# Shaping a minibinder against an NRDE family protein

The target is an NRDE family protein from Profundicola chukchiensis, possibly a single domain of it.

Target sequence: MCILSIIRTDNKFTLTHNRDEDVARITSQTLITKEINNQLATFPMDIQSQGTWILTSSTWSTAILNGGFKLHQRKPSYKHSRGLFPYMLLAYENAPEYVESLDLNKIEPFTQVMYNHKTKELHRLVWDGIEKHLSEIQDDVFVISSSTLYDREEKKSHESAIKALKSPSSDELARLHKGLSWSHNPDIPMLKTTSQVQIIANNENKSMKFTKFVND

Starting minibinder: MASKLEQAEALLREAERLVGSDPAEAFRYLVRSFRVALQVFGEEGPSDELEDILNRIIKNAKKARRKAPGLRDAYKELSAKLQDAFFELIRLMN

Computed backbone of the complex, before any changes:
Amino acid sequence: MCILSIIRTDNKFTLTHNRDEDVARITSQTLITKEINNQLATFPMDIQSQGTWILTSSTWSTAILNGGFKLHQRKPSYKHSRGLFPYMLLAYENAPEYVESLDLNKIEPFTQVMYNHKTKELHRLVWDGIEKHLSEIQDDVFVISSSTLYDREEKKSHESAIKALKSPSSDELARLHKGLSWSHNPDIPMLKTTSQVQIIANNENKSMKFTKFVND
Amino acid sequence: MASKLEQAEALLREAERLVGSDPAEAFRYLVRSFRVALQVFGEEGPSDELEDILNRIIKNAKKARRKAPGLRDAYKELSAKLQDAFFELIRLMN
């Protein structure tokens, strides 16, 4: 599903997300801005699910990664797309209340990061298929890679590469992330890094940049 | 005769009035409002008005749950059904 980094300083939040997906999966050509639960949200759309893997609003910046702590065996069907849960977050003012409200029975394992722009708190939910695991992330540099695509050594390599940057610009982060792109794998030939999203926020401004690497 | 949408709204307004002082009773009104809202959704499809009603039910159910810890099991049941309805409404409106 992805490689994600979050870098926080006193004055700046930068989220960078590489999306690894089947090249045949259709996404919106541009960002969509829509009012959901009295919040104006901006996000790219996954046309198949009508969901998203990443969104930003006045309160939230959130992203979904496939998988929990470990590689899981996929079931024949699931109740809802994981891409609908970013929309559900918009109904809540804090991550603990959102997570308490969720019924994840029959939902495929996933990880969700949730940054609250009002409180500056960062939370991670891991749904492992059995239990919900909520934690607050204190790290100024946080890196996570999907357990469904990357082994332990690859995840450590991604983390090391991003952490080696000292006070990087948003463009420097974007280029490093692009350099970590999933290359062609004979076992999964249709899977590539298809896009990158960057959310940049400070006390005065917030922006989202959606870059497609695969034309459709 | 009030429409079903107006009935759902009236029940919701009563829950909003009570949630601070009588959270258990407010919660009963939220369940009733939600049932009527689901009927409207099934008969008329999605709308901005239904989205607003569902959002306000979500908000007030959580407030009632905070004020009355004995509502935990009822809250989990309602929240699961609200989640399903909200996802269906959003998919149809996208």

Every effect on binding described here, like every structure, is computed rather than measured.

## Helix 4 and its neighbor, helix 3

The first variant, Asp84Leu on the binder's helix 4, underperforms the starting design by a wide margin in silico. The aspartate forms a salt bridge with target Lys79 and a hydrogen bond with target His80. Leucine's side chain can supply neither, which may be why the variant cannot be placed reliably on the target.

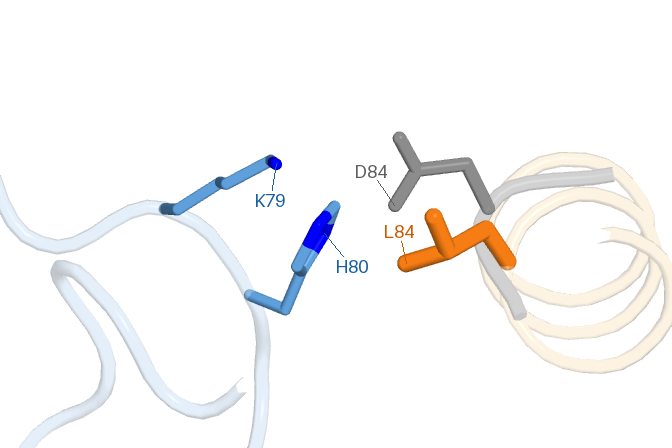
Asp84Leu beside target Lys79 and His80, with the old side chain in gray, the new one in orange and target residues in blue. Each close-up shows one of several predicted models, with close polar atoms joined by dashes; only those that persist from model to model count as bonds in the text.

Arg65Trp/Arg91His, spanning helices 3 and 4, is expected to hurt badly. Binder Trp65 still touches target Glu100 but gives up arginine's salt bridge to it, while binder His91 stays against target Leu84 and adds a hydrogen bond to target Gln50. The lost charge pair is a plausible cause, though the two substitutions cannot be judged separately.

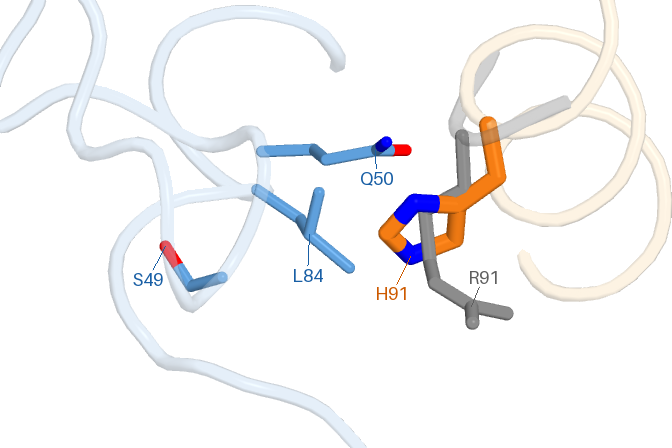
Arg91His with target Ser49, Gln50 and Leu84.

Phe86Gln, on helix 4, strongly underperforms in silico. The phenylalanine lies against target Asn37, Tyr87 and Met88. Glutamine hydrogen bonds to that asparagine and still reaches the methionine, but loses the tyrosine. A polar bond seems a poor exchange for nonpolar surface here.

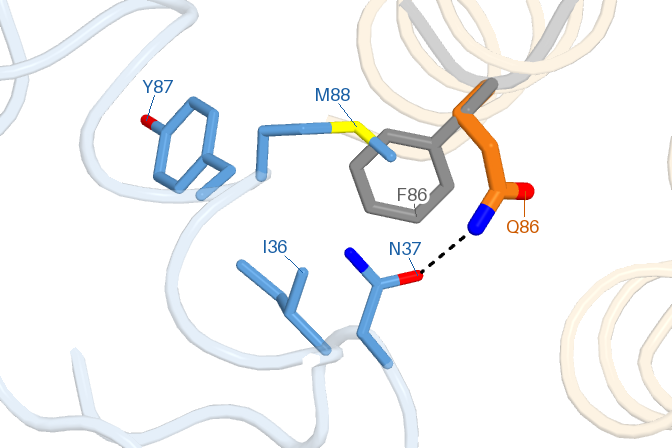
Phe86Gln among target Ile36, Asn37, Tyr87 and Met88.

Lys62Trp, on helix 3, outperforms the starting design in silico and becomes the running best. The lysine rests against target Glu97 without forming a salt bridge, whereas tryptophan spans target Glu97 and Glu100. Glutamate has a short nonpolar stem beneath its charge, and a broad ring may cover such stems better. Elsewhere, binder Ser79 now hydrogen bonds to the backbone of target Ser101.

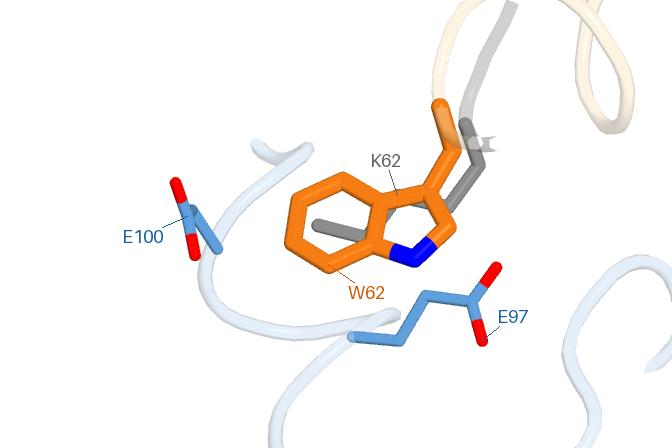
Lys62Trp next to target Glu97 and Glu100.

Asp52Asn/Asp84Pro is expected to hurt severely, and no dependable binding arrangement emerges. Binder Asp52, on helix 3, only grazes target Asn38, so suspicion falls on position 84. Proline there removes the partner of target Lys79 and His80 and could distort helix 4, although this pair does not isolate its effect.

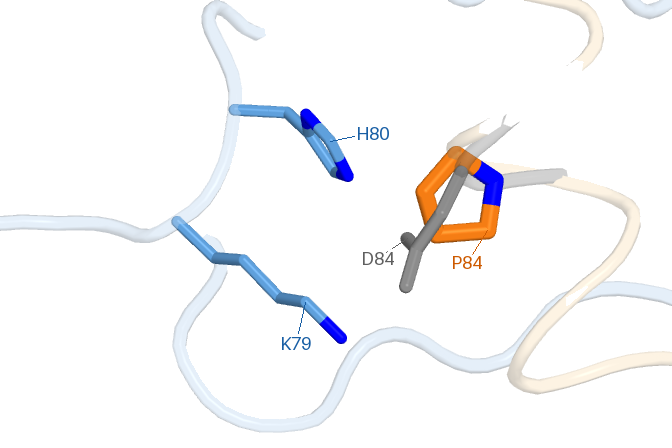
Asp84Pro, laid onto the earlier design's pose, with target Lys79 and His80.

## The nonpolar face of helix 4

Phe87Ile underperforms the running best in silico. The binder's ring touches target His80, Leu84, Phe85 and Met88, and the smaller isoleucine misses the methionine. Binder Phe86 also loses contact with target Tyr87. Looser packing may contribute in this setting.

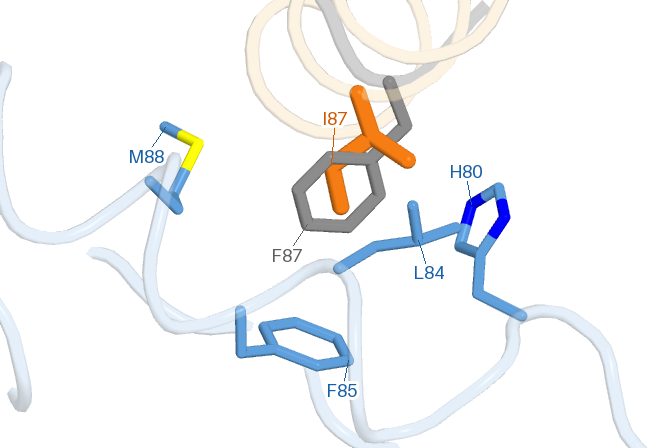
Phe87Ile against target His80, Leu84, Phe85 and Met88.

Phe86Tyr comes out about level in silico and is not kept. The ring stays against target Tyr87 and Met88 but leaves target Asn37. Binder Glu51 also trades its hydrogen bond to that asparagine's backbone for a salt bridge with target Lys34, so gains and losses may roughly cancel.

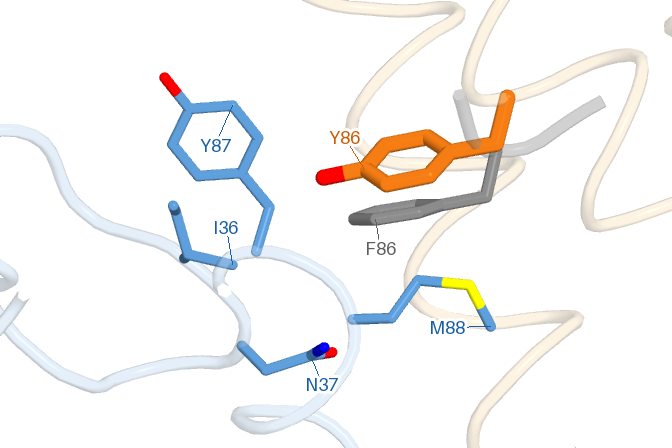
Phe86Tyr with target Ile36, Asn37, Tyr87 and Met88.

Ser79Ala/Arg91Lys, both on helix 4, is expected to help, and the pair joins Trp62 in the running best. Alanine gives up the hydrogen bond to the backbone of target Ser101, while lysine keeps arginine's contact with target Leu84 and also meets target Gln50. Alanine's preference for helices or lysine's fit could be responsible, but neither substitution is tested alone.

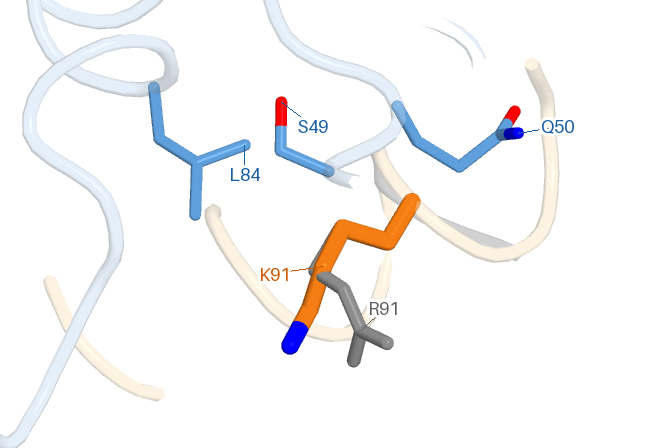
Arg91Lys near target Ser49, Gln50 and Leu84.

Phe86Tyr/Phe87Ile underperforms this new running best in silico. Binder Tyr86 sits against target Met88 and Ala91, away from target Asn37 and Tyr87, and binder Ile87 falls short of the same methionine. Changing the adjacent rings together may loosen their shared hold on this patch.

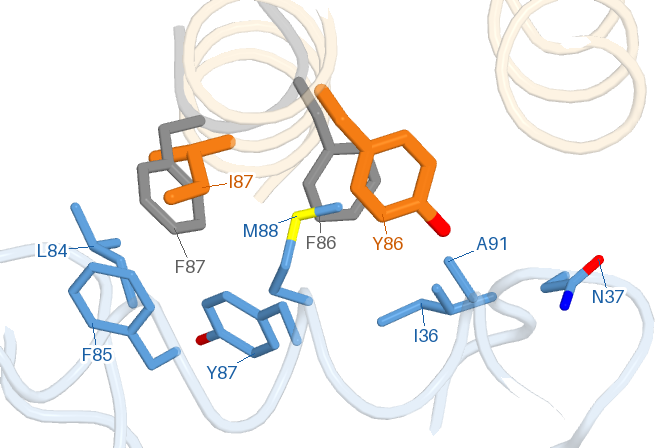
Phe86Tyr/Phe87Ile with target Ile36, Asn37, Leu84, Phe85, Tyr87, Met88 and Ala91.

Phe27Met/Phe86Tyr is expected to hurt considerably. Of phenylalanine's partners, binder Tyr86 retains only target Met88, and binder Ile58 loses target Ala91 and Tyr92. Position 27, on the binder's helix 2, has no lasting contact with the target in either form. Since Phe86Tyr alone is neutral on an earlier background, the methionine might be acting through the binder's own fold.

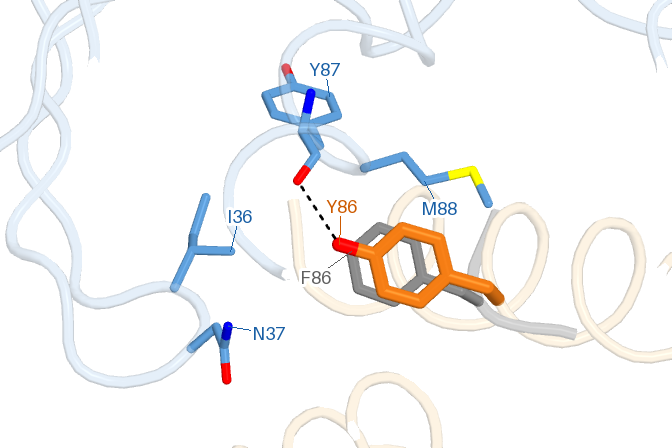
Phe86Tyr beside target Ile36, Asn37, Tyr87 and Met88.

Phe87Ile, now tried alone on the binder carrying Ala79 and Lys91, underperforms by a large margin in silico. This time isoleucine reaches all of phenylalanine's partners, including target Met88, so the contacts do not explain the drop.

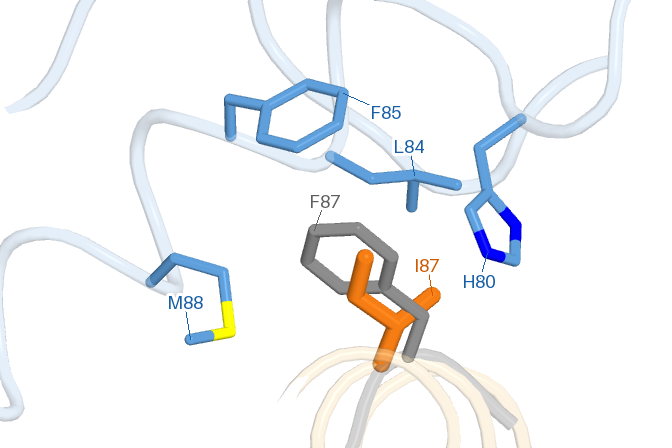
Phe87Ile among target His80, Leu84, Phe85 and Met88.

Ala79Glu/Phe86Trp is expected to hurt greatly. Glutamate, like alanine, merely brushes target Ser101. Tryptophan keeps the old ring's partners and adds target Ile36, but over on helix 3, binder Trp62 loses its contact with target Glu100 and a hydrogen bond to target Glu97. The bulkier ring or the added charge may shift how the binder sits.

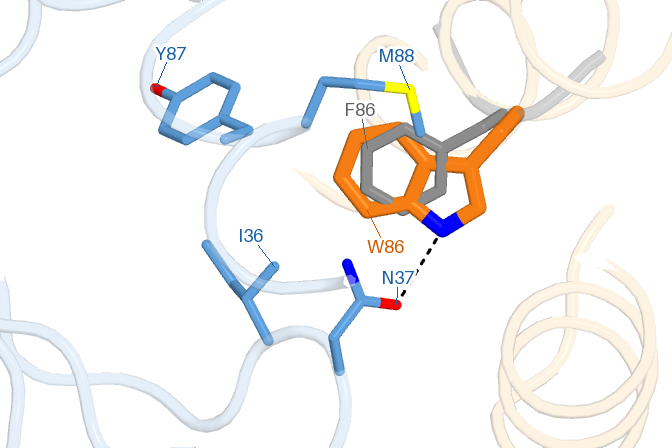
Phe86Trp with target Ile36, Asn37, Tyr87 and Met88.

## Along helix 3 and across to helix 4

In silico, Glu51Phe/Ile58Ser heavily underperforms the running best. Phenylalanine cannot reproduce glutamate's hydrogen bond to the backbone of target Asn37. Further along helix 3, serine hydrogen bonds to target Tyr92 but gives up isoleucine's packing against target Met88, Ala91 and Tyr92. Either loss could matter.

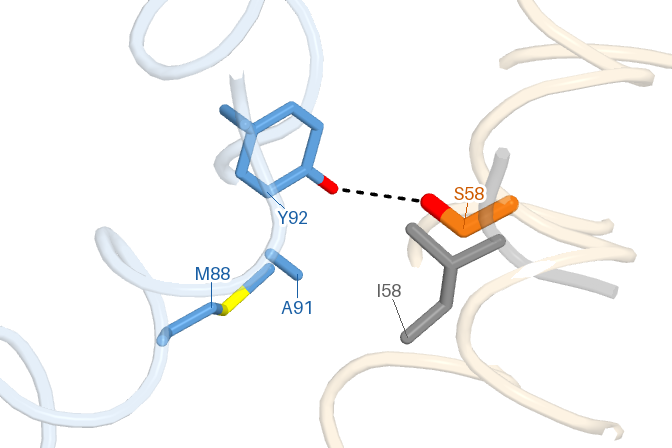
Ile58Ser facing target Met88, Ala91 and Tyr92.

Tyr75His/Phe87Ile, both on helix 4, outperforms the running best in silico and is carried forward. Histidine makes less contact with target Ser101 than tyrosine does, and binder Trp62 now hydrogen bonds to that serine instead of target Glu97, while also leaning on target Tyr92. Binder Lys59 gains a hydrogen bond to the backbone of target Ala91, and binder Ile87 keeps phenylalanine's partners.

Phe87Ile alone is strongly disfavored on this same background, so Tyr75His makes the difference, perhaps by leaving room for helix 3 to settle. Whether the histidine would also be favored without the isoleucine is untested.

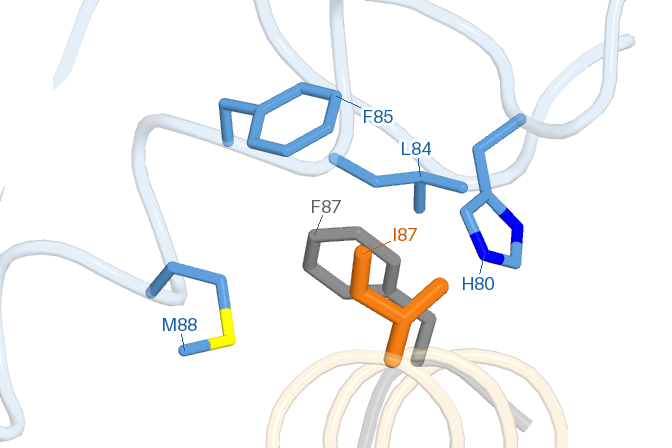
Phe87Ile beside target His80, Leu84, Phe85 and Met88.

## Around the target's Lys34 and Asn37

Glu51Leu/His75Ser is expected to hurt substantially. Neither new side chain stays in touch with the target, so the hydrogen bond to the backbone of target Asn37 disappears. The recently gained hydrogen bonds from binder Lys59 and Trp62 go too, suggesting a disturbance along helix 3.

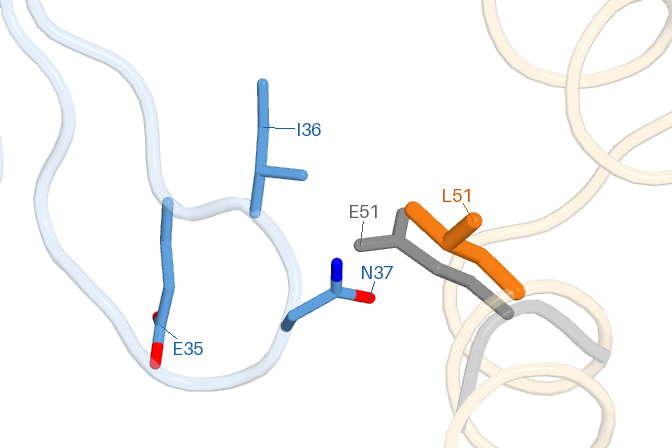
Glu51Leu near target Glu35, Ile36 and Asn37.

Phe86Leu makes little difference in silico, and the running best keeps its phenylalanine. Leucine holds target Asn37 and Met88 but loses target Tyr87, while binder Asn55 gains a hydrogen bond to target Asn37 and binder Ile90 meets target Ile36. Glutamine at position 86 loses the same tyrosine and fares far worse on the starting background, so nonpolar character probably matters more than that particular contact.

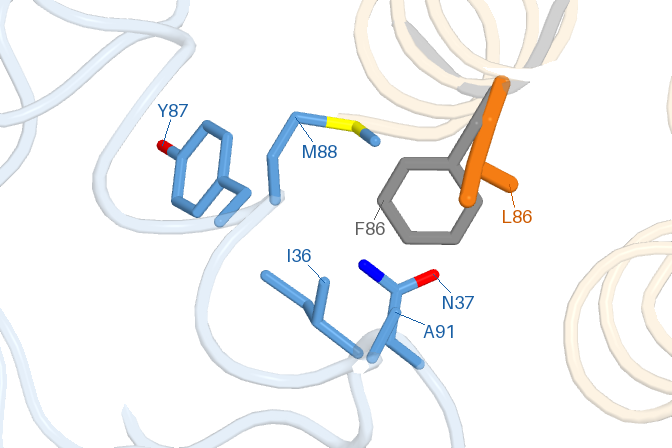
Phe86Leu among target Ile36, Asn37, Tyr87, Met88 and Ala91.

Ala79Val/Asn94Gln underperforms sharply in silico. Valine touches target Ser101, as alanine does in the running best. Asn94, at the binder's C terminus, hydrogen bonds to target Lys34, Tyr87 and the backbone of Gln50, whereas glutamine keeps only a contact with target Met45. Its extra methylene may push the amide out of position, though valine could share the blame.

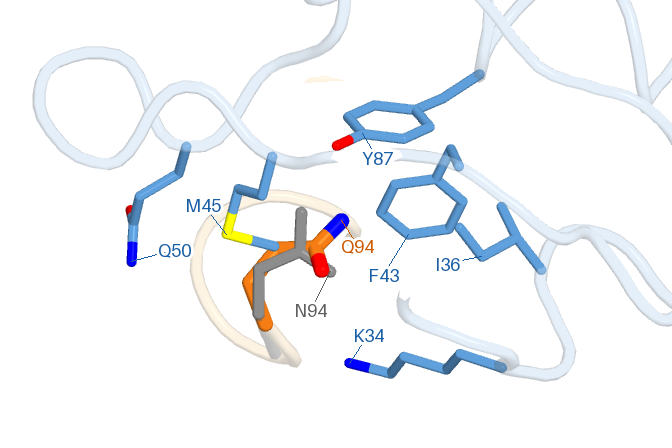
Asn94Gln with target Lys34, Ile36, Phe43, Met45, Gln50 and Tyr87.

Glu51Trp/Arg65Asn, both on helix 3, is expected to hurt a great deal. Tryptophan lies against target Ile36 and Asn37 but forfeits the backbone hydrogen bond, and the short, neutral asparagine loses the salt bridge to target Glu100. Binder Arg72 takes up that glutamate, apparently without making up for the losses.

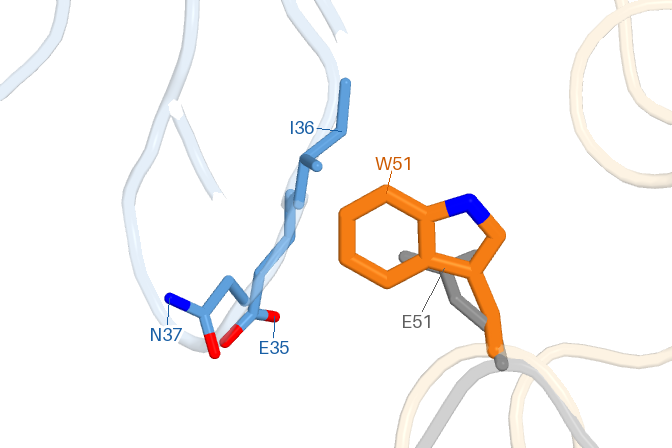
Glu51Trp alongside target Glu35, Ile36 and Asn37.

## The whole interface

The best design overall carries Lys62Trp/Tyr75His/Ser79Ala/Phe87Ile/Arg91Lys. It far outperforms the starting design in silico, and its interface is predicted with confidence.

Final minibinder: MASKLEQAEALLREAERLVGSDPAEAFRYLVRSFRVALQVFGEEGPSDELEDILNRIIKNAWKARRKAPGLRDAHKELAAKLQDAFIELIKLMN

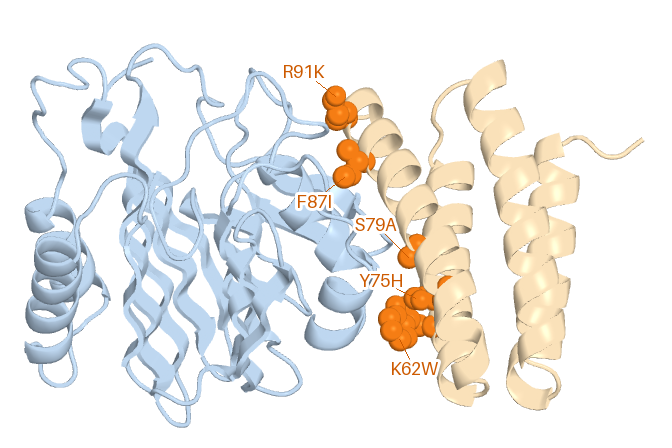
The final complex, with the target in pale blue, the binder in pale orange and side chains that differ from the start as orange spheres.

The predictions favor a binder whose helix 4 lays nonpolar side chains over target Leu84, Phe85, Tyr87 and Met88. At binder position 86, phenylalanine, tyrosine and leucine perform similarly in single substitutions, while glutamine is strongly disfavored. Binder position 87 depends on context: isoleucine comes out ahead only alongside His75, and phenylalanine is otherwise preferred. Binder Ala79 and Lys91 are favored as a pair. On helix 3, the predictions favor tryptophan at 62, against target Tyr92, Glu97, Glu100 and Ser101, and probably a nonpolar residue at 58.

Around this core, the predictions favor keeping the polar anchors. The clearest is binder Asp84, facing target Lys79 and His80. Paired substitutions give less direct support to binder Glu51 at the backbone of target Asn37, binder Arg65 at target Glu100, and binder Asn94 among target Lys34, Gln50 and Tyr87. Every variant that replaces one of these anchors is expected to hurt badly, even when new contacts appear, so such trades are the ones to avoid.